# Shaping a nanobody against an ABM domain-containing protein

The target is an ABM domain-containing protein from Candidatus Tectomicrobia.

Target sequence: MLTFTAKLTIKAGYEDEFECIMRMAVPKVREEPGNHAYIFHRSTDNPRVFMFYEVYENEEAFTAHRAHLKEMGIDLRALLDGSPALEFYEKLL

Starting nanobody, numbered sequentially along the chain: QVQLQQSGGGLVQAGGSLRLSCAASGRNFRLRDMGWFRQAPGKEREFVGGISSTGTTITYADSVRGRFTISRDDAKATVYLQMNSLKPEDTAVYYCATAITLWGFTRESDFNIWGQGTQVTVSS

Folding the sequences together gives this model.
Amino acid sequence: MLTFTAKLTIKAGYEDEFECIMRMAVPKVREEPGNHAYIFHRSTDNPRVFMFYEVYENEEAFTAHRAHLKEMGIDLRALLDGSPALEFYEKLL
Amino acid sequence: QVQLQQSGGGLVQAGGSLRLSCAASGRNFRLRDMGWFRQAPGKEREFVGGISSTGTTITYADSVRGRFTISRDDAKATVYLQMNSLKPEDTAVYYCATAITLWGFTRESDFNIWGQGTQVTVSS
């Protein structure tokens, strides 16, 4: 299992557009055969910061997820303030 | 977190070749897009080229296309920049960089982890 959090900072003024796009995309991501969790969060302190909790079967499943976002026509580069920050975790229990 | 360790620079005559290496520590190298940038004295850092995590997309700046080749070795967690037909204009500090991007890897802002830099000097 590949487990990580992805923290995204959105350019000022694009927060609602980003949320709208991802609210549409999240159910489609959850349909991916290799996705085990995809939970979308907004920071309570900074309205420009969002976080996804993500679990995939393996690296190939995450690679397929990245391709799936591209196929859906989701291109968030214009909305992002920098690249996503990922932190990886090992499940202990 | 991931750290990048660069090697392979130095002094070379115009028309010569050098191979730069950039080794990544930690896990998940196969998920990482890798980029090469350079900065000449008094200039802003510029994109040289990049390679996707899968190795299937490779992009070069116009100034190096046909002379430089990027490759990756996932078993060694290493990316390479093969520089051929070097010109004095290629003299710079070369940086490797990485991120797990979702859409692109050609801009400095696409990367959030950087190597220490390697000097390349091309003499006439």
């Amino acid at each position: 299992m590949l487990t990580f959090t992805a923290k995204l900072t959105i350019k000022a003024g694009y927060e609602d557009e980003f949320e709208c796009i991802m609210r549409m995309a999240v159910p489609k991501v959850r349909e991916e055969p290799g996705n085990h969790a995809y939970i979308f969060h907004r920071s309570t302190d900074n309205p420009r910061v969002f976080m996804f909790y993500e679990v995939y079967e393996n690296e190939e499943a995450f690679t397929a997820h990245r391709a799936h976002l591209k196929e859906m026509g989701i291109d968030l580069r214009a909305l992002l303030d920098g690249s996503p920050a990922l932190e990886f975790y090992e499940k202990l229990l | 977190q991931v750290q990048l360790q660069q090697s392979g620079g130095g002094l070379v005559q115009a028309g010569g070749s050098l191979r730069l290496s950039c080794a990544a520590s930690g896990r998940n190298f196969r998920l990482r897009d890798m980029g090469w940038f350079r900065q000449a004295p008094g200039k802003e850092r510029e994109f040289v080229g990049g390679i996707s995590s899968t190795g299937t997309t490779i992009t070069y700046a116009d100034s190096v296309r046909g002379r430089f080749t990027i490759s990756r070795d996932d078993a060694k967690a290493t990316v390479y920049l093969q520089m051929n037909s070097l010109k004095p204009e290629d003299t710079a500090v070369y940086y490797c960089a990485t991120a797990i991007t979702l859409w692109g890897f050609t801009r400095e802002s696409d990367f959030n982890i950087w190597g220490q830099g390697t000097q390349v000097t091309v003499s006439s």

Every structure and outcome here comes from computer prediction, with nothing measured in the laboratory.

## CDR1 and the flanks of CDR3

What happens when the binder's asparagine 112, in CDR3, is changed to tyrosine?

The variant scores below the starting design. Asn112 hydrogen-bonds to the backbone of the target's Pro84, whereas tyrosine only rests against neighbouring Ser83. The ring seems a poor trade for that bond, and the start remains the incumbent.

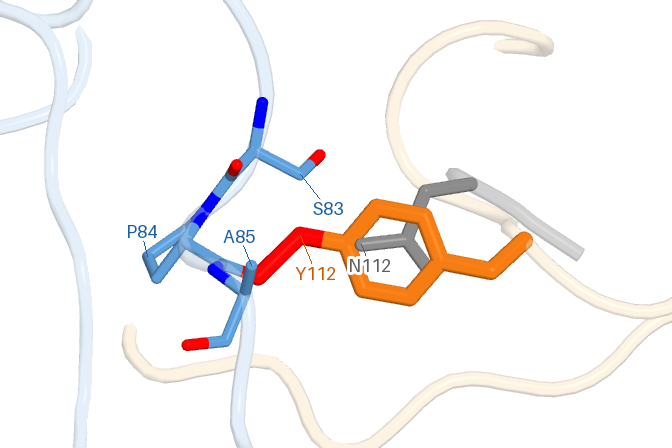
Asparagine 112 to tyrosine near Ser83 and Pro84, with the old side chain gray, the new one orange and target residues blue. These views use one predicted model apiece and draw its polar contacts as dashes; the text follows the consensus of the predictions, so the two can differ.

How does the binder fare with asparagine 28 to leucine in CDR1 and serine 109 to glutamate in CDR3?

It scores above the incumbent, and both swaps are kept. Asn28 lay against the target's Phe88 alone, while leucine also reaches Leu2 and Glu59. Position 109 only grazes the target before and after. Nonpolar packing at 28 is the likelier explanation, though the swaps are not tested separately.

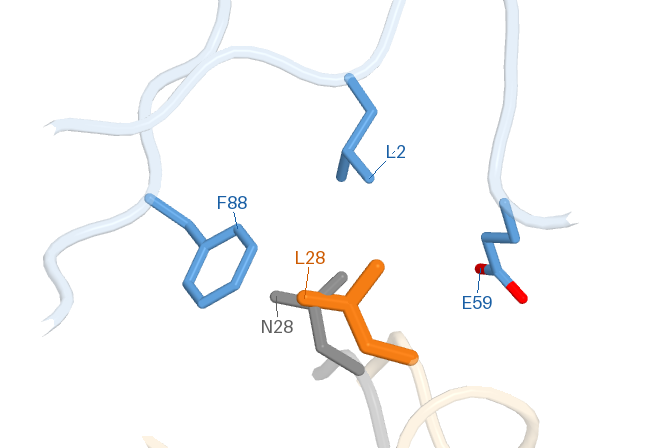
Asparagine 28 to leucine beside the target's Leu2, Glu59 and Phe88.

What comes of combining leucine 31 to phenylalanine, threonine 54 to isoleucine, isoleucine 100 to valine and phenylalanine 105 to valine, across all three CDRs?

This trial scores far below the incumbent, with no reliable placement on the target. Beforehand, the binder's Leu31 sat against the target's Glu59 and Phe62, Ile100 against Leu86 and Phe88, and Phe105 against Arg77, while Thr54 brushed Thr63. Resizing three packed side chains may spoil the fit, but no single swap can be blamed.

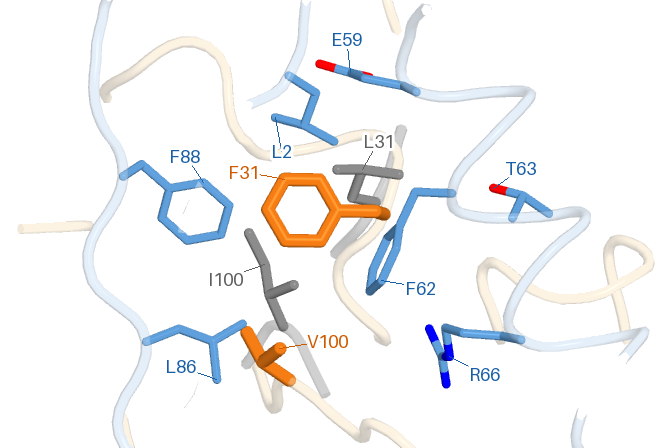
Leucine 31 to phenylalanine and isoleucine 100 to valine, with the target's Phe62, Arg66, Leu86 and Phe88.

Where does the binder stand after leucine 31 to alanine and, in CDR3, aspartate 110 to asparagine?

It scores below the incumbent, which stays. Ala31 still touches the target's Phe62 but loses Glu59 and the backbone hydrogen bond to Arg66. Asn110 bonds to the target's Ser83 through its backbone. The binder shifts, and its Ile100 and Leu102 lose strand contacts, perhaps because alanine fills too little space.

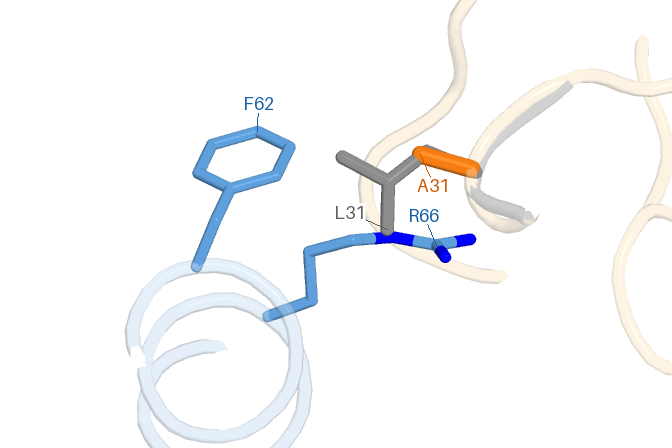
Leucine 31 to alanine by the target's Phe62 and Arg66, with the old binder laid onto the new pose.

What does leucine 28 to tyrosine do in CDR1?

Tyrosine scores above the incumbent and is carried forward. It keeps the contacts with the target's Leu2 and Phe88 and gives up Glu59. A flat ring may suit those nonpolar strand residues, although the contacts alone do not explain the gain.

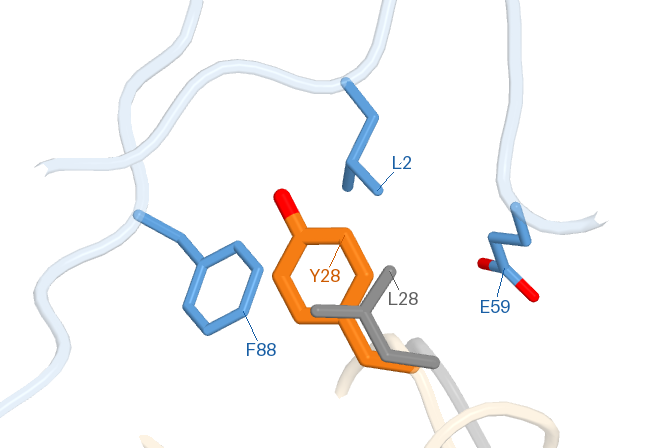
Leucine 28 to tyrosine near the target's Leu2, Glu59 and Phe88.

And how does the nearby swap of leucine 31 to isoleucine turn out?

The variant scores above the incumbent and replaces it. Isoleucine loses the target's Leu2 but keeps Glu59, Phe62 and Phe88. Backbone hydrogen bonds appear from the binder's Ile31 to the target's Arg66, and from its Tyr28 to Glu59. Different branching at the same size may seat the loop better.

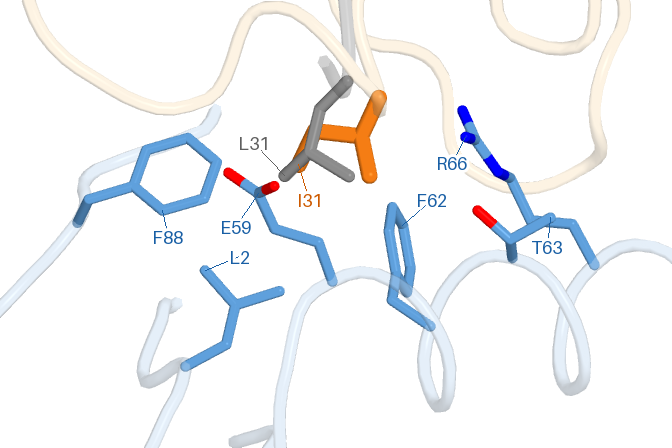
Leucine 31 to isoleucine among the target's Leu2, Glu59, Phe62, Arg66 and Phe88.

## CDR1 together with the middle of CDR3

What follows from isoleucine 31 to threonine, threonine 101 to isoleucine, tryptophan 103 to phenylalanine and phenylalanine 105 to tryptophan?

The set scores far below the incumbent, and its position on the target is uncertain. Previously the binder's Ile31 and Thr101 both bonded to the target's Arg66 through their backbones, Trp103 nestled among Leu8, Leu69, Leu76, Arg77 and Leu80, and Phe105 leaned on Arg77. Polar threonine may sit poorly beside the target's Phe62 and Phe88, but the cause is unresolved.

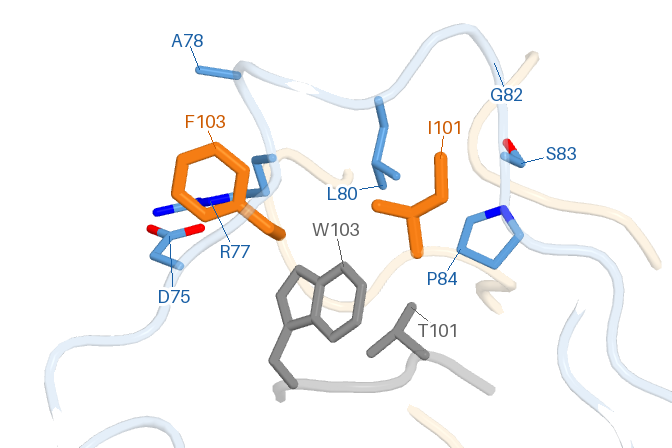
Tryptophan 103 to phenylalanine and threonine 101 to isoleucine, laid onto the earlier pose, near the target's Arg77, Leu80 and Pro84.

How about tyrosine 28 to proline, arginine 30 to lysine, isoleucine 100 to glutamate and phenylalanine 105 to tyrosine?

Together they score far below the incumbent. Pro28 keeps the target's Leu2 and Phe88 but loses the backbone bond to Glu59. Lys30 forms a salt bridge with the target's Glu60, and Tyr105 a backbone bond to Arg77. Glu100 loses the target's Phe88 and puts a charge against Leu86, a plausible cost, though it is not isolated.

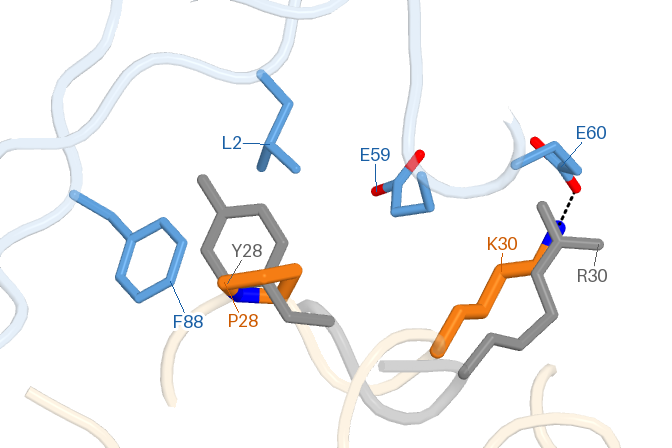
Tyrosine 28 to proline and arginine 30 to lysine, with the target's Leu2, Glu59, Glu60 and Phe88.

What is the effect of arginine 30 to histidine with aspartate 110 to histidine?

This pair scores far below the incumbent. His30 rests on the target's Glu59, which arginine only skimmed, but His110 loses the hydrogen bond to Ser83. The binder's Leu102 also leaves the target's Phe4, Ala6 and Leu8 for Phe62. That displacement may matter most, whichever swap causes it.

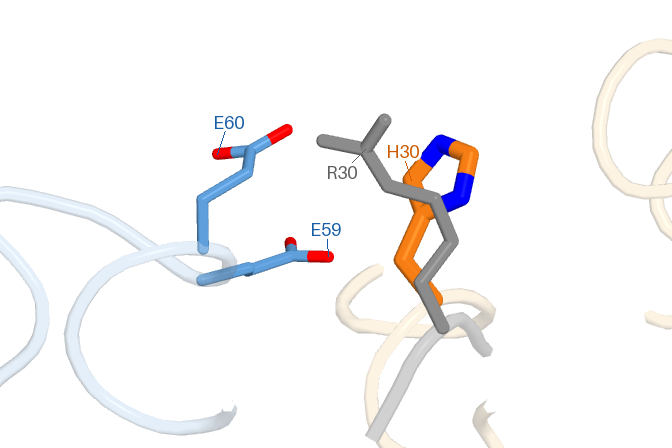
Arginine 30 to histidine beside the target's Glu59 and Glu60.

What results from isoleucine 31 to leucine, threonine 101 to glutamine, threonine 106 to alanine and aspartate 110 to tryptophan?

The combination scores above the incumbent, and all four swaps are kept. Leu31 regains the target's Leu2. Gln101 retains the backbone bond to the target's Arg66 and adds a hydrogen bond to Ser83, while position 106 still makes no lasting contact.

Trp110 trades aspartate's bond to Ser83 for packing across the target's Arg77, Leu80, Gly82, Ser83 and Pro84. A broad ring plausibly suits this helix and loop surface, but the credit belongs to the group.

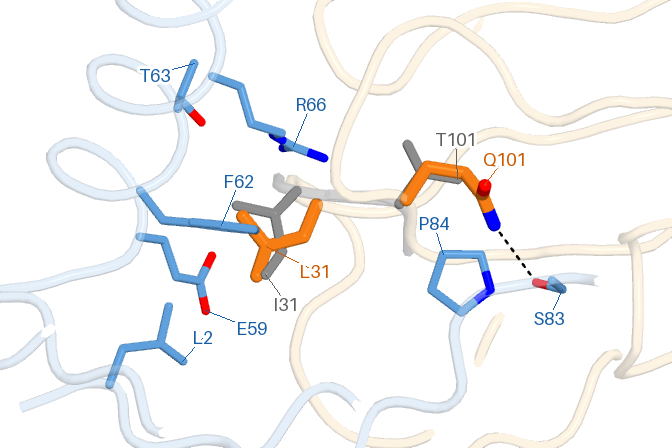
Isoleucine 31 to leucine and threonine 101 to glutamine, with the target's Leu2, Phe62, Arg66 and Ser83.

## CDR3 against the target's strands and loop

How does leucine 102 to glutamine, in the middle of CDR3, compare?

Glutamine scores far below the incumbent. Leucine lies against the target's Phe4, Ala6, Leu8, Pro84 and Leu86. Glutamine turns instead to hydrogen-bond with Glu54 and His65 and touch Phe62 and Arg66. The new bonds apparently cannot make up for leaving the hydrophobic patch.

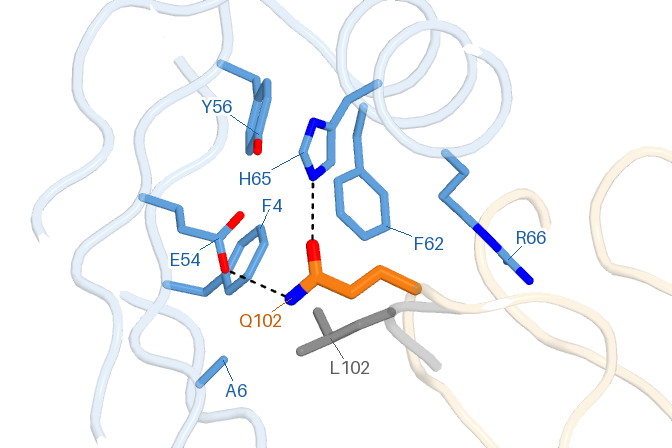
Leucine 102 to glutamine among the target's Phe4, Ala6, Glu54, Phe62 and His65.

Next door, what does tryptophan 103 to serine do?

It scores about level with the incumbent, so tryptophan stays. The ring touches the target's Leu8, Phe18, Leu69, Ile74, Asp75, Leu76 and Leu80, while serine only rests on Leu76 and bonds to its backbone. New contacts from the binder's Gln101, Leu102 and Arg107 may compensate. A side chain with extensive contacts is not necessarily essential.

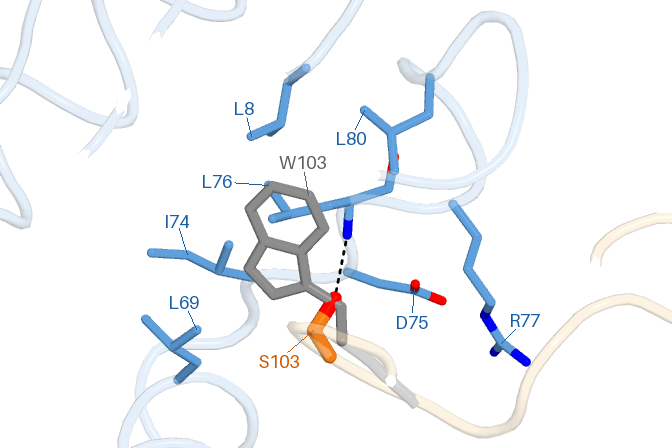
Tryptophan 103 to serine near the target's Leu8, Leu69, Leu76 and Leu80.

What happens with arginine 107 to tryptophan, further along CDR3?

The swap scores far below the incumbent. Arginine lies against the target's Arg77, despite a like charge nearby at Lys11, whereas tryptophan finds no stable contact. The binder's Gln101 and Phe105 also lose their hydrogen bonds to the target's Ser83 and Arg77, respectively, suggesting that arginine helps hold the loop in place.

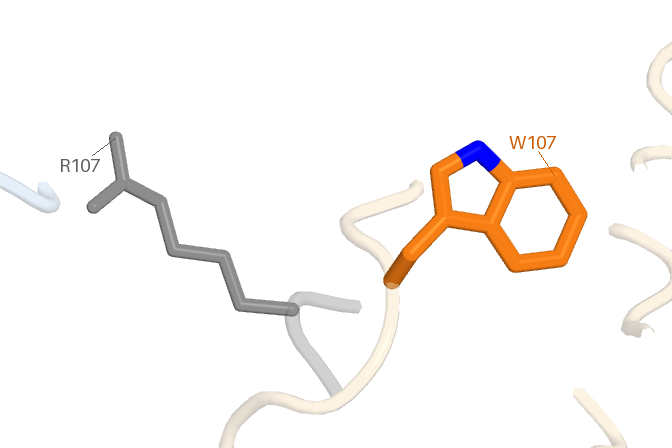
Arginine 107 to tryptophan, with the old binder laid onto the new pose and no target residue close enough to draw.

## The Arg66 helix and the Ser83 loop

How does the binder respond to leucine 31 to phenylalanine plus leucine 102 to alanine?

It scores far below the incumbent, and no dependable complex emerges. Leu31 had fitted against the target's Phe62 and Phe88, and Leu102 against the strand patch around Phe4. A ring may crowd the first site while alanine underfills the second, and either could be responsible.

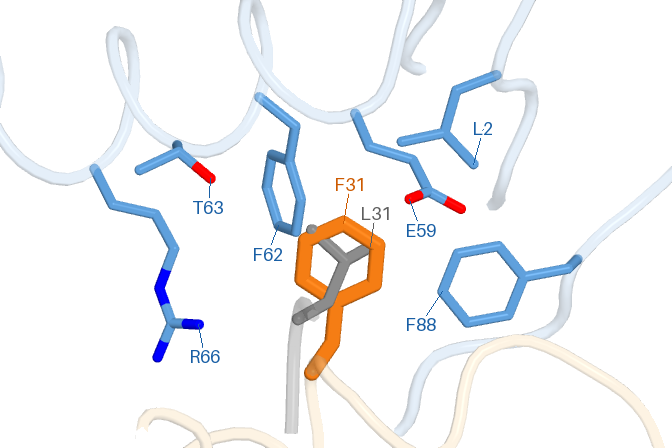
Leucine 31 to phenylalanine by the target's Leu2, Phe62, Arg66 and Phe88.

In CDR2, what comes of serine 53 to glycine?

Glycine scores below the incumbent. Having no hydroxyl, it loses serine's hydrogen bond to the target's Arg66, and the backbone bonds from the binder's Leu31 and Gln101 to that arginine go too. The binder's Asp33 gains a salt bridge to it, apparently not enough. Serine probably helps position Arg66 for its other partners.

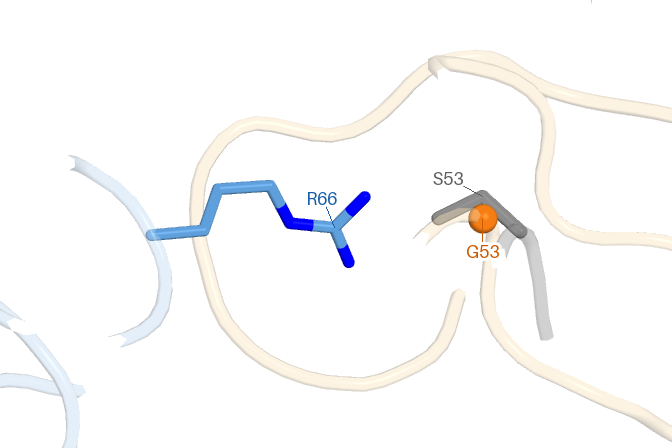
Serine 53 to glycine beside the target's Arg66.

What difference does tryptophan 110 to tyrosine make in CDR3?

This trial scores far below the incumbent. The smaller ring keeps the target's Gly82 and Ser83 but loses Arg77, Leu80 and Pro84, and the binder's Leu102 also parts from Pro84. Tryptophan's breadth, beyond simply being aromatic, seems to be what counts.

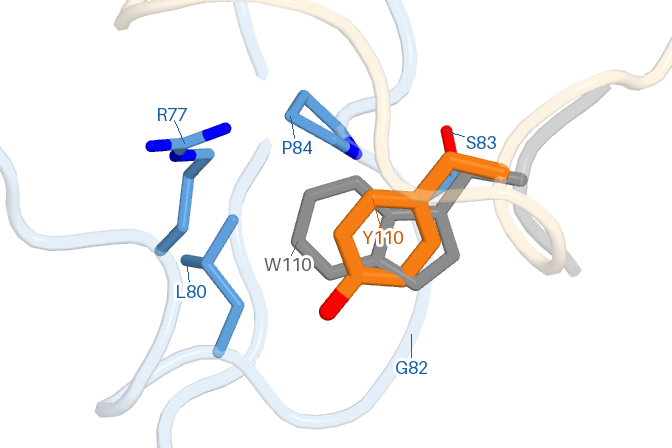
Tryptophan 110 to tyrosine with the target's Arg77, Leu80, Gly82, Ser83 and Pro84.

## The interface as a whole

The best design is the incumbent from the tenth trial. It scores far above the start, has a confidently predicted interface, and differs at Tyr28, Gln101, Ala106, Glu109 and Trp110.

Final sequence: QVQLQQSGGGLVQAGGSLRLSCAASGRYFRLRDMGWFRQAPGKEREFVGGISSTGTTITYADSVRGRFTISRDDAKATVYLQMNSLKPEDTAVYYCATAIQLWGFAREEWFNIWGQGTQVTVSS

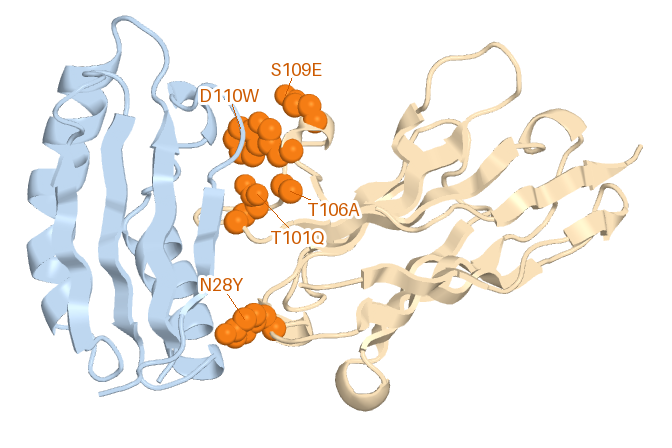
The final complex, with the target pale blue, the binder pale orange and side chains that differ from the start as orange spheres.

The predictions favor nonpolar cover for the target's strands: leucine at binder position 102 against Phe4, Ala6, Leu8 and Leu86, tyrosine at 28 against Leu2 and Phe88, and a medium aliphatic side chain, leucine or isoleucine, at 31 against Phe62. The binder's Ile100 adds to this cover, though it is never tested alone.

Around the target's Arg66, they favor the binder's Ser53 together with backbone bonds from positions 31 and 101. Along the target's stretch from Arg77 to Pro84, they favor tryptophan at binder position 110 and arginine at 107. Position 103 accepts either tryptophan or serine.

The single swaps to avoid are glutamine at 102, glycine at 53, tryptophan at 107 and tyrosine at 110 or 112. Resizing position 31 or charging position 100 also looks risky, though that evidence comes only from combined swaps.